Target, a bacterial DUF1330 domain-containing protein: MSAPTARCHLEPTREAGRRFIQRGLVGEVTMLNLLRFREVADYGATPELAPAHPISGAEAFERYIRHTLPLLRQTGGELLYLGSAQAWLIGPENERWDRVMLVRQSSVEAFLGFASHAGYLEGLGHRTAALEDSRLLPMTAHPFTAVEGARP

Starting design, a 72-residue minibinder: SIDDFVDKEFAKEDDSEETKKAKKRVKKILKEAKKDPSKIDKALDEIEEALKGIFGAHYKFLALLFIWRLAQ

A model of the two together, with the target as the first chain:
């Protein structure tokens, strides 16, 4: 059976990280985040962050955002888009995502500095508690020259 | 310099002997990879292992940062 992996994807694999570095991206990088929430947040790995009463995965993720958004801005990043989603209109029928973010980083170095920063990591437990699964896709601006691109 | 950016990233960690040893090893790996770029892929693997347990779950991004800075 050639099924897609059922594994939870909350951190990069070594190979994915190597491929990312090898792209040698220059300039701004926009990170597409696809997020699927647990029904109830699971603070088992960071019990010191757990609220007094159970909260939803979505609510835990809001705590993560409140913690990390100021730090993102301090490192030159910006949240460009935050949206809610469900099933694909075109895509696998058994796949859904609850939240989508577009995060702009001024450079690969800025992103890596942010993602490894001790201040960011203090709130990371909220993200771990919130998410059933995720995807992180680094993107660079693609020139769109349809209006100008007819110049032979 | 390699020494400067490794020192900067380790500055907020404790002064344990384990942390001092990891910092020294990371500097050595990066200096060797700078002299011989064919070693960069192996250097990433070795840096990840040196940081594991010191930097918690974020060690993979830190290892990538070190290699990125070296390649610039």
């Amino acid at each position: 059976m050639s099924a897609p992996t059922a594994r939870c994807h909350l951190e990069p694999t070594r190979e994915a990280g190597r491929r990312f570095i090898q792209r040698g991206l220059v300039g701004e990088v926009t990170m597409l985040n696809l997020l699927r929430f647990r029904e109830v947040a699971d603070y088992g790995a960071t019990p010191e962050l757990a609220p007094a009463h159970p909260i939803s995965g979505a609510e835990a993720f809001e705590r993560y955002i409140r913690h990390t958004l100021p730090l993102l801005r301090q490192t030159g990043g910006e949240l460009l888009y935050l949206g809610s989603a469900q099933a694909w209109l075109i895509g696998p029928e058994n796949e859904r995502w609850d939240r989508v973010m577009l995060v702009r980083q001024s450079s690969v170095e800025a992103f890596l500095g942010f993602a490894s920063h001790a201040g960011y990591l203090e709130g990371l437990g909220h993200r771990t508690a919130a998410l059933e699964d995720s995807r992180l896709l680094p993107m660079t601006a693609h020139p769109f020259t349809a209006v100008e691109g007819a110049r032979p | 310099s390699i020494d400067d950016f490794v020192d900067k990233e380790f500055a907020k960690e404790d002064d344990s002997e384990e942390t001092k040893k990891a910092k020294k090893r990371v500097k050595k790996i990066l200096k060797e990879a700078k002299k011989d770029p064919s070693k960069i892929d192996k250097a990433l693997d070795e840096i990840e292992e040196a940081l594991k347990g010191i930097f918690g779950a974020h060690y993979k991004f830190l290892a990538l940062l070190f290699i990125w800075r070296l390649a610039q």

The target site combines a loop (P12, T13), a helical stretch carrying R14, G17, R18 and I21, and helical residues between V108 and L124. Binder helix 3 faces the arginines with acidic side chains, while helix 4 lies across largely nonpolar surface. All structures and binding outcomes here come from computation, not measurement. Substitutions are in the binder, and each variant is compared with the working design, the best so far.

## E49R+F61N

This variant is predicted to bind more weakly. On helix 3, R49 replaces a salt bridge to target R14 with a like charge. On helix 4, N61 hydrogen-bonds to the backbone of target A115 but gives up the phenylalanine's contacts with P12 and F111. Either repulsion or lost packing could be responsible.

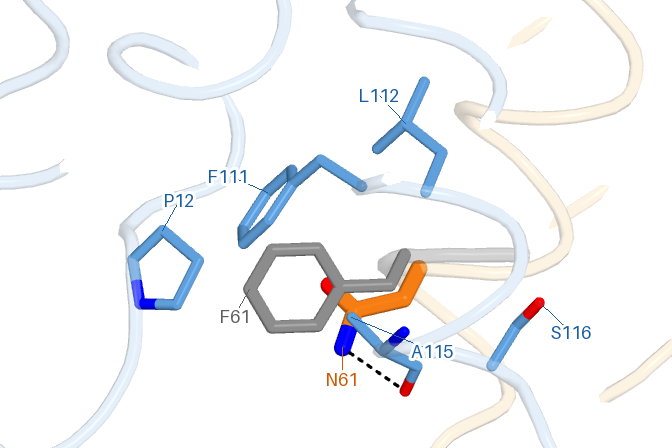
F61N near target P12, F111 and A115, with the old side chain gray, the new one orange and target residues blue. These views use one predicted model apiece and draw its polar contacts as dashes; the discussion ignores those that don't recur across predictions.

## D41N+E49M

Predicted binding is about the same, and the working design stays. On helix 3, N41 hydrogen-bonds to target R18 instead of Q22, while M49 loses the salt bridge to target R14. That bridge seems dispensable, unless other changes compensate.

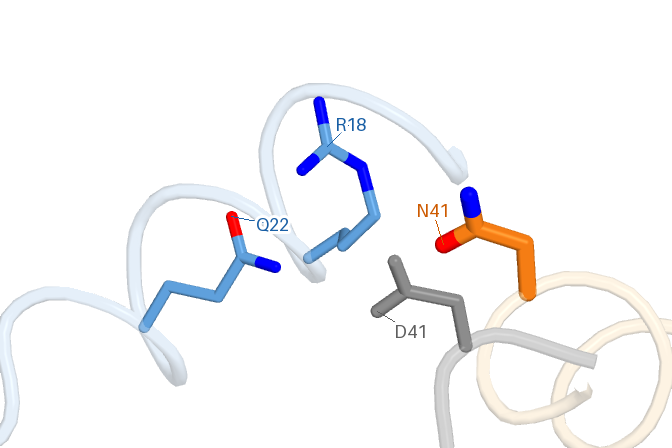
D41N beside target R18 and Q22.

## L44W+K60F

The predicted effect is positive, and this becomes the working design. W44 on helix 3 extends the leucine's contact with target R18 to R14. F60 on helix 4 trades a hydrogen bond to the target P12 backbone for contact with P12, T13 and R14. Aromatic rings pair well with proline and arginine, which may explain the gain, though neither substitution is tested alone.

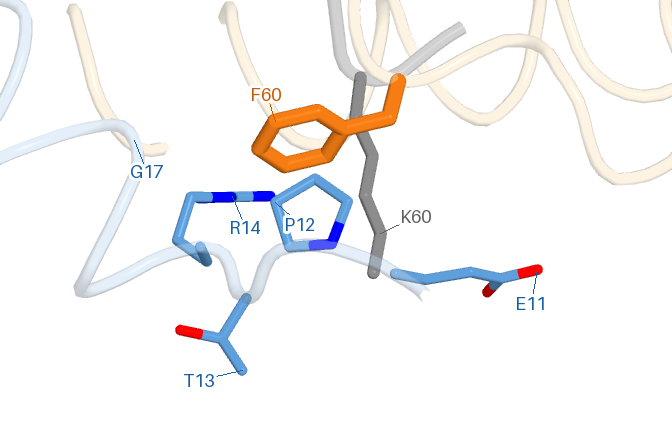
K60F against target P12, T13 and R14.

## A57P

A57P is expected to enhance affinity and is carried forward. Neither residue makes lasting contact with the target, so contacts do not explain the gain. Proline might stiffen this loop ahead of helix 4.

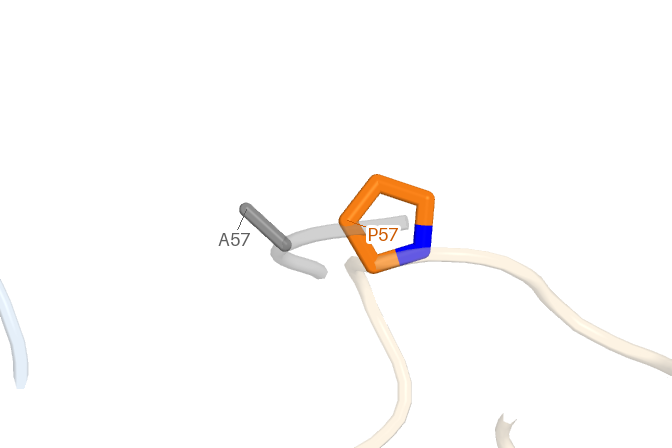
A57P, with no target residue close enough to draw.

## R69K

Predicted affinity is essentially unchanged, so R69 stays. This helix 4 arginine forms a salt bridge with target E109 in the starting design, but has no stable partner in the working design. Lysine keeps the charge and finds no partner either.

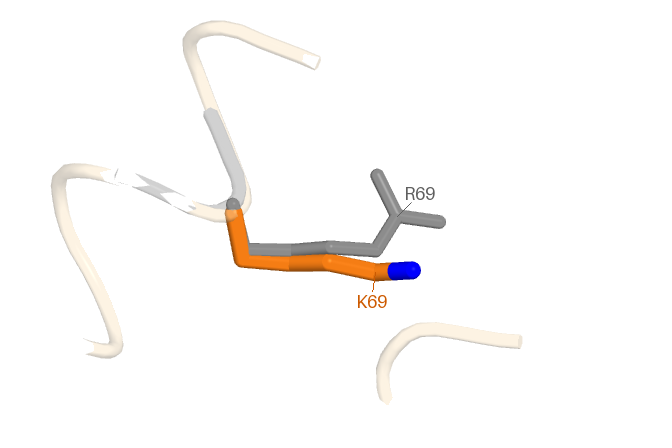
R69K, with no target residue near enough to show.

## L64A

L64A is predicted to bind more weakly. On helix 4, leucine reaches target G17, I21 and L112, whereas alanine reaches only L112. Binder W44 and F60 pick up contacts around G17, but apparently cannot replace a side chain that fills the space beside that glycine.

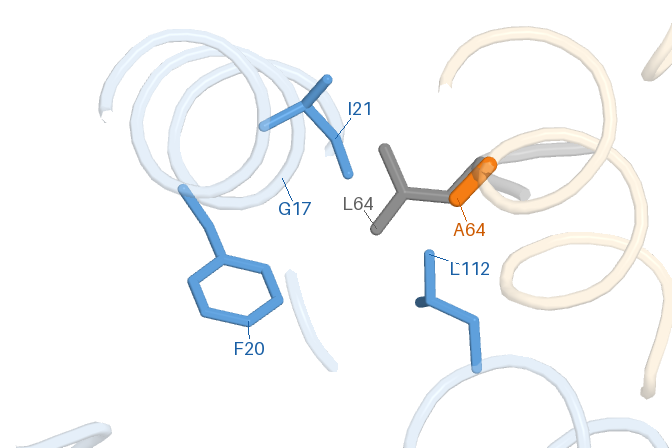
L64A among target G17, I21 and L112.

## F61I+L64M

This pair is expected to reduce affinity sharply. I61 touches target A115 and S116 but loses P12 and F111, perhaps because it lacks the ring's reach. M64 keeps the leucine's partners, though its flexible chain may fit them less well. Their separate effects are unknown.

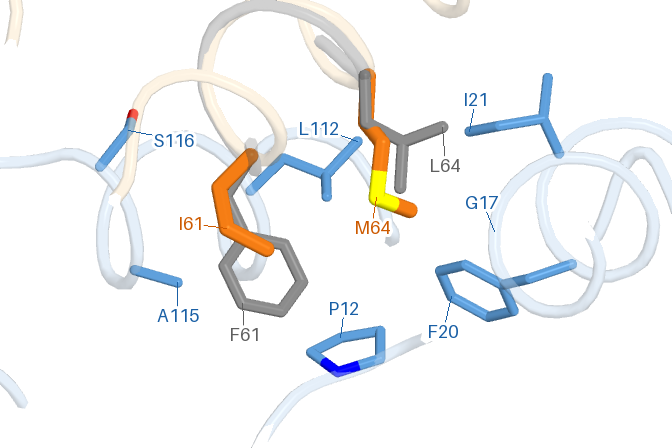
F61I+L64M near target P12, G17, I21, L112 and A115.

## L65F

L65F is predicted to bind more tightly and joins the working design. Leucine at this helix 4 position touches only target L112, while phenylalanine also covers E109 and G113. Glycine leaves room for a flat ring, and the added coverage plausibly outweighs a lost salt bridge between binder K8 and target E109.

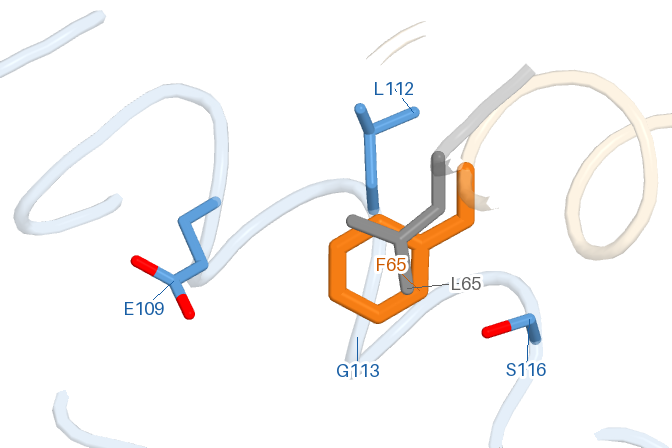
L65F over target E109, L112 and G113.

## E48T+F60M

The predicted effect is negative. T48 on helix 3 loses the salt bridge to target R14, and M60 shifts from target P12, T13 and R14 to E11 and P12. Both withdraw from R14, a possible shared cause.

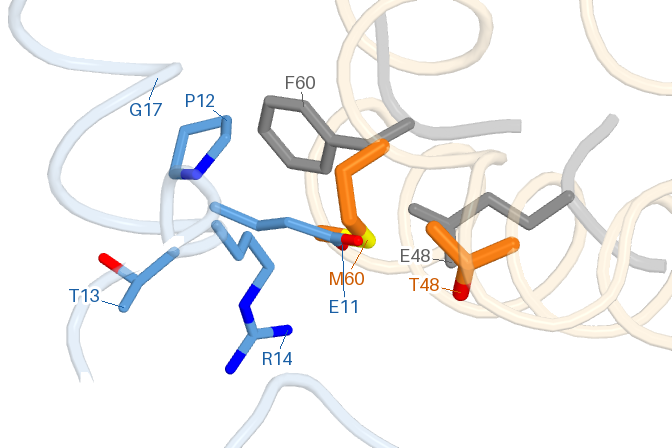
E48T+F60M near target E11, P12, T13 and R14.

## D41W+F60L

Weaker binding is predicted here. W41 rests against target R18 but cannot form the salt bridge that D41 makes in the working design. L60, like M60, contacts target E11 and P12 and leaves T13 and R14. A ring may suit position 60 better, although the loss at 41 could also contribute.

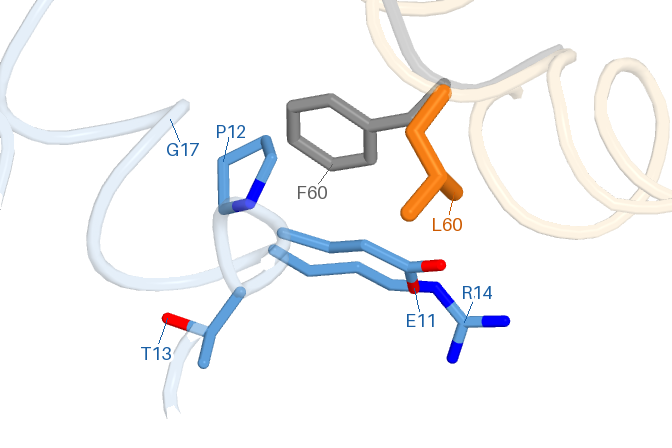
F60L beside target E11, P12, T13 and R14.

## W44L+L64M

The predicted effect is strongly negative. Restoring L44 removes the tryptophan's broad contact with target R14 and R18, leaving only a glancing touch on R14. M64 keeps the leucine's contacts and adds target F20. Both variants containing L64M fare much worse, which casts suspicion on methionine without isolating it.

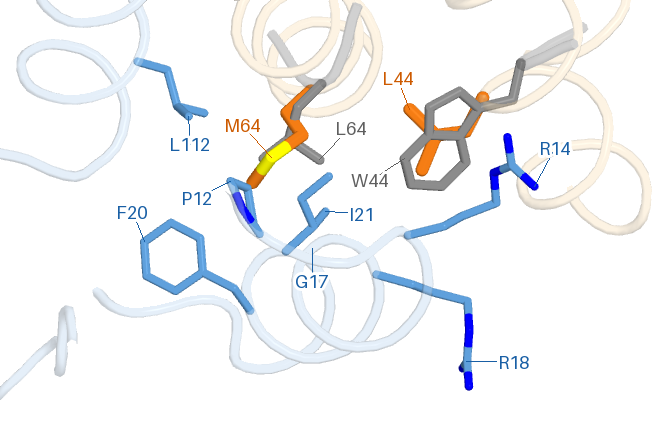
W44L+L64M near target R14, R18, F20, I21 and L112.

## W68I

W68I is expected to reduce affinity greatly. On helix 4, tryptophan spans target I21, V108, E109 and L112. Isoleucine keeps the hydrophobic partners but loses E109. The size of the drop suggests that this patch needs the broad indole surface, beyond simple hydrophobicity.

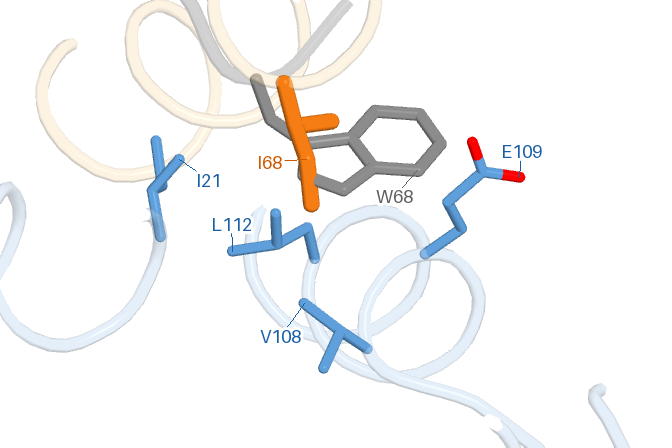
W68I among target I21, V108, E109 and L112.

## L64K

This variant is predicted to bind far more weakly. It yields no reliable bound structure, so its contacts cannot be read. Leucine sits among target G17, I21 and L112, where burying a charge without a partner would probably be costly.

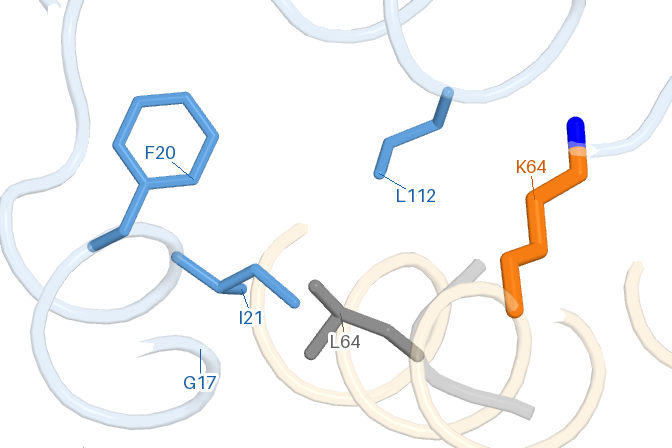
L64K with target G17, F20, I21 and L112.

## E48W+L62K

A large loss of affinity is predicted. W48 still touches target R14, but without the salt bridge. K62 on helix 4 keeps the leucine's contact with target S116 and adds a hydrogen bond to its backbone. Elsewhere, binder I67 loses target I21 and binder W68 loses target V108, suggesting that the pair unsettles helix 4.

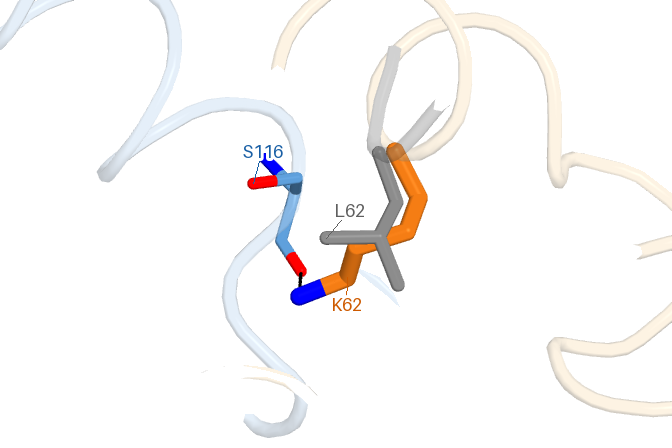
L62K beside target S116.

## F61H

F61H is expected to reduce affinity. Histidine forms hydrogen bonds with target E11, A115 and S116 and touches L121, but loses P12 and F111. Binder L62 also loses target S116. As with N61, polar bonds appear to be a poor exchange for the nonpolar ring's contacts.

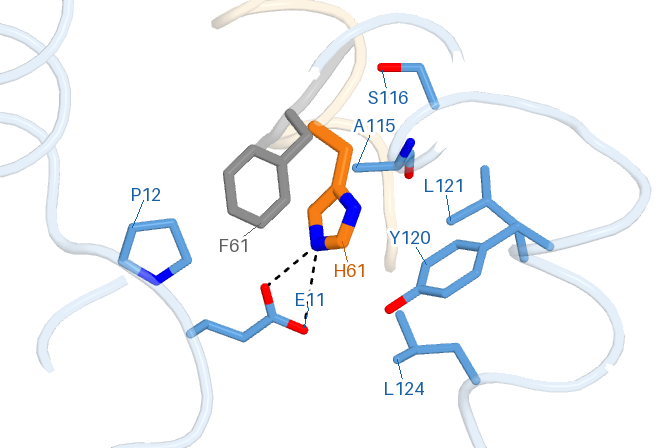
F61H near target E11, P12, A115, S116 and L121.

## H58M

The predicted effect of H58M is negative. In the loop before helix 4, histidine lies against target L121 and L124. Methionine keeps L121 and gains S116, H117 and A118, but leaves L124. The compact ring may simply fit better, as the wider spread of contacts brings no benefit.

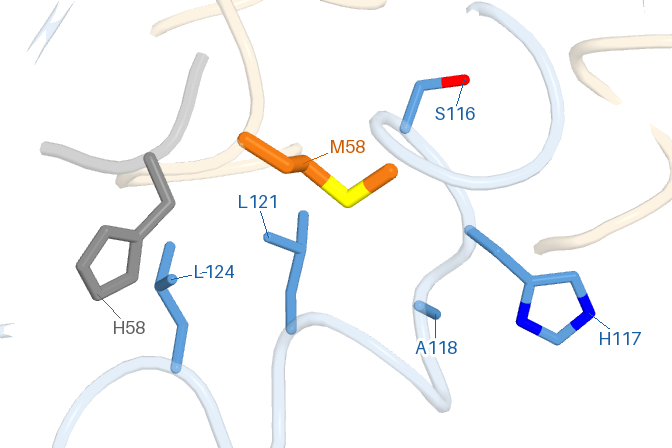
H58M near target S116, H117, A118, L121 and L124.

## H58M+F60Q

This pair is predicted to bind more weakly. M58 now touches only target L124. Q60 hydrogen-bonds to target E11 and keeps P12, but loses T13 and R14. H58M is unfavorable alone, so the glutamine's share is uncertain.

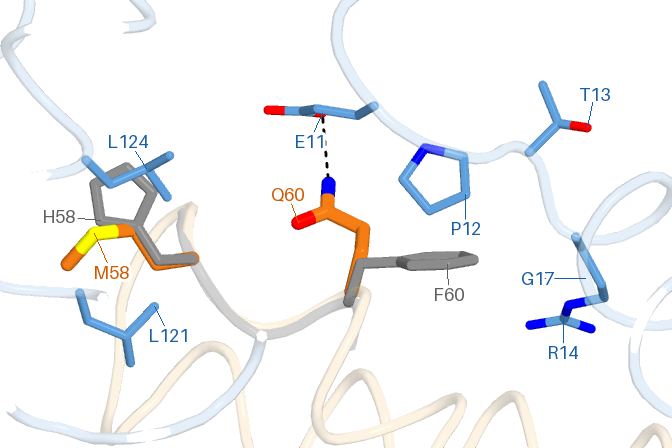
H58M+F60Q near target E11, P12, R14, L121 and L124.

## What the predictions favor

The best design carries L44W+A57P+K60F+L65F. It is predicted to bind far more tightly than the start, with a confidently modelled interface.

Final sequence: SIDDFVDKEFAKEDDSEETKKAKKRVKKILKEAKKDPSKIDKAWDEIEEALKGIFGPHYFFLALFFIWRLAQ

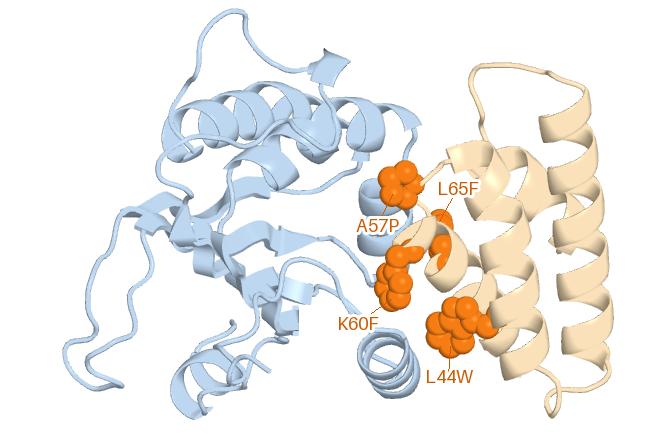
The final complex, with the target pale blue, the binder pale orange and side chains that differ from the start as orange spheres.

The predictions favor a hydrophobic, aromatic face on binder helix 4. Position 64 suits leucine, filling the space among target G17, I21 and L112. Position 68 suits tryptophan over target I21, V108, E109 and L112. Phenylalanine is preferred at 61, against target P12, F111 and A115, and at 65, over target L112 and G113. In the preceding loop, P57 and H58 are favored.

Around target R14 and R18, the favored arrangement combines rings (W44, F60) with acids (D41, D45, E48). This evidence comes from paired substitutions, and D45 is never varied. Binder positions 49 and 69 look more tolerant, although a positive charge at 49 is suspect.

Avoid shrinking 64 or 68, placing a charge at 64, or trading the nonpolar contacts at 61 for hydrogen bonds. Methionine is unfavorable at 58 and doubtful at 64, where keeping or adding contacts does not ensure better predicted binding.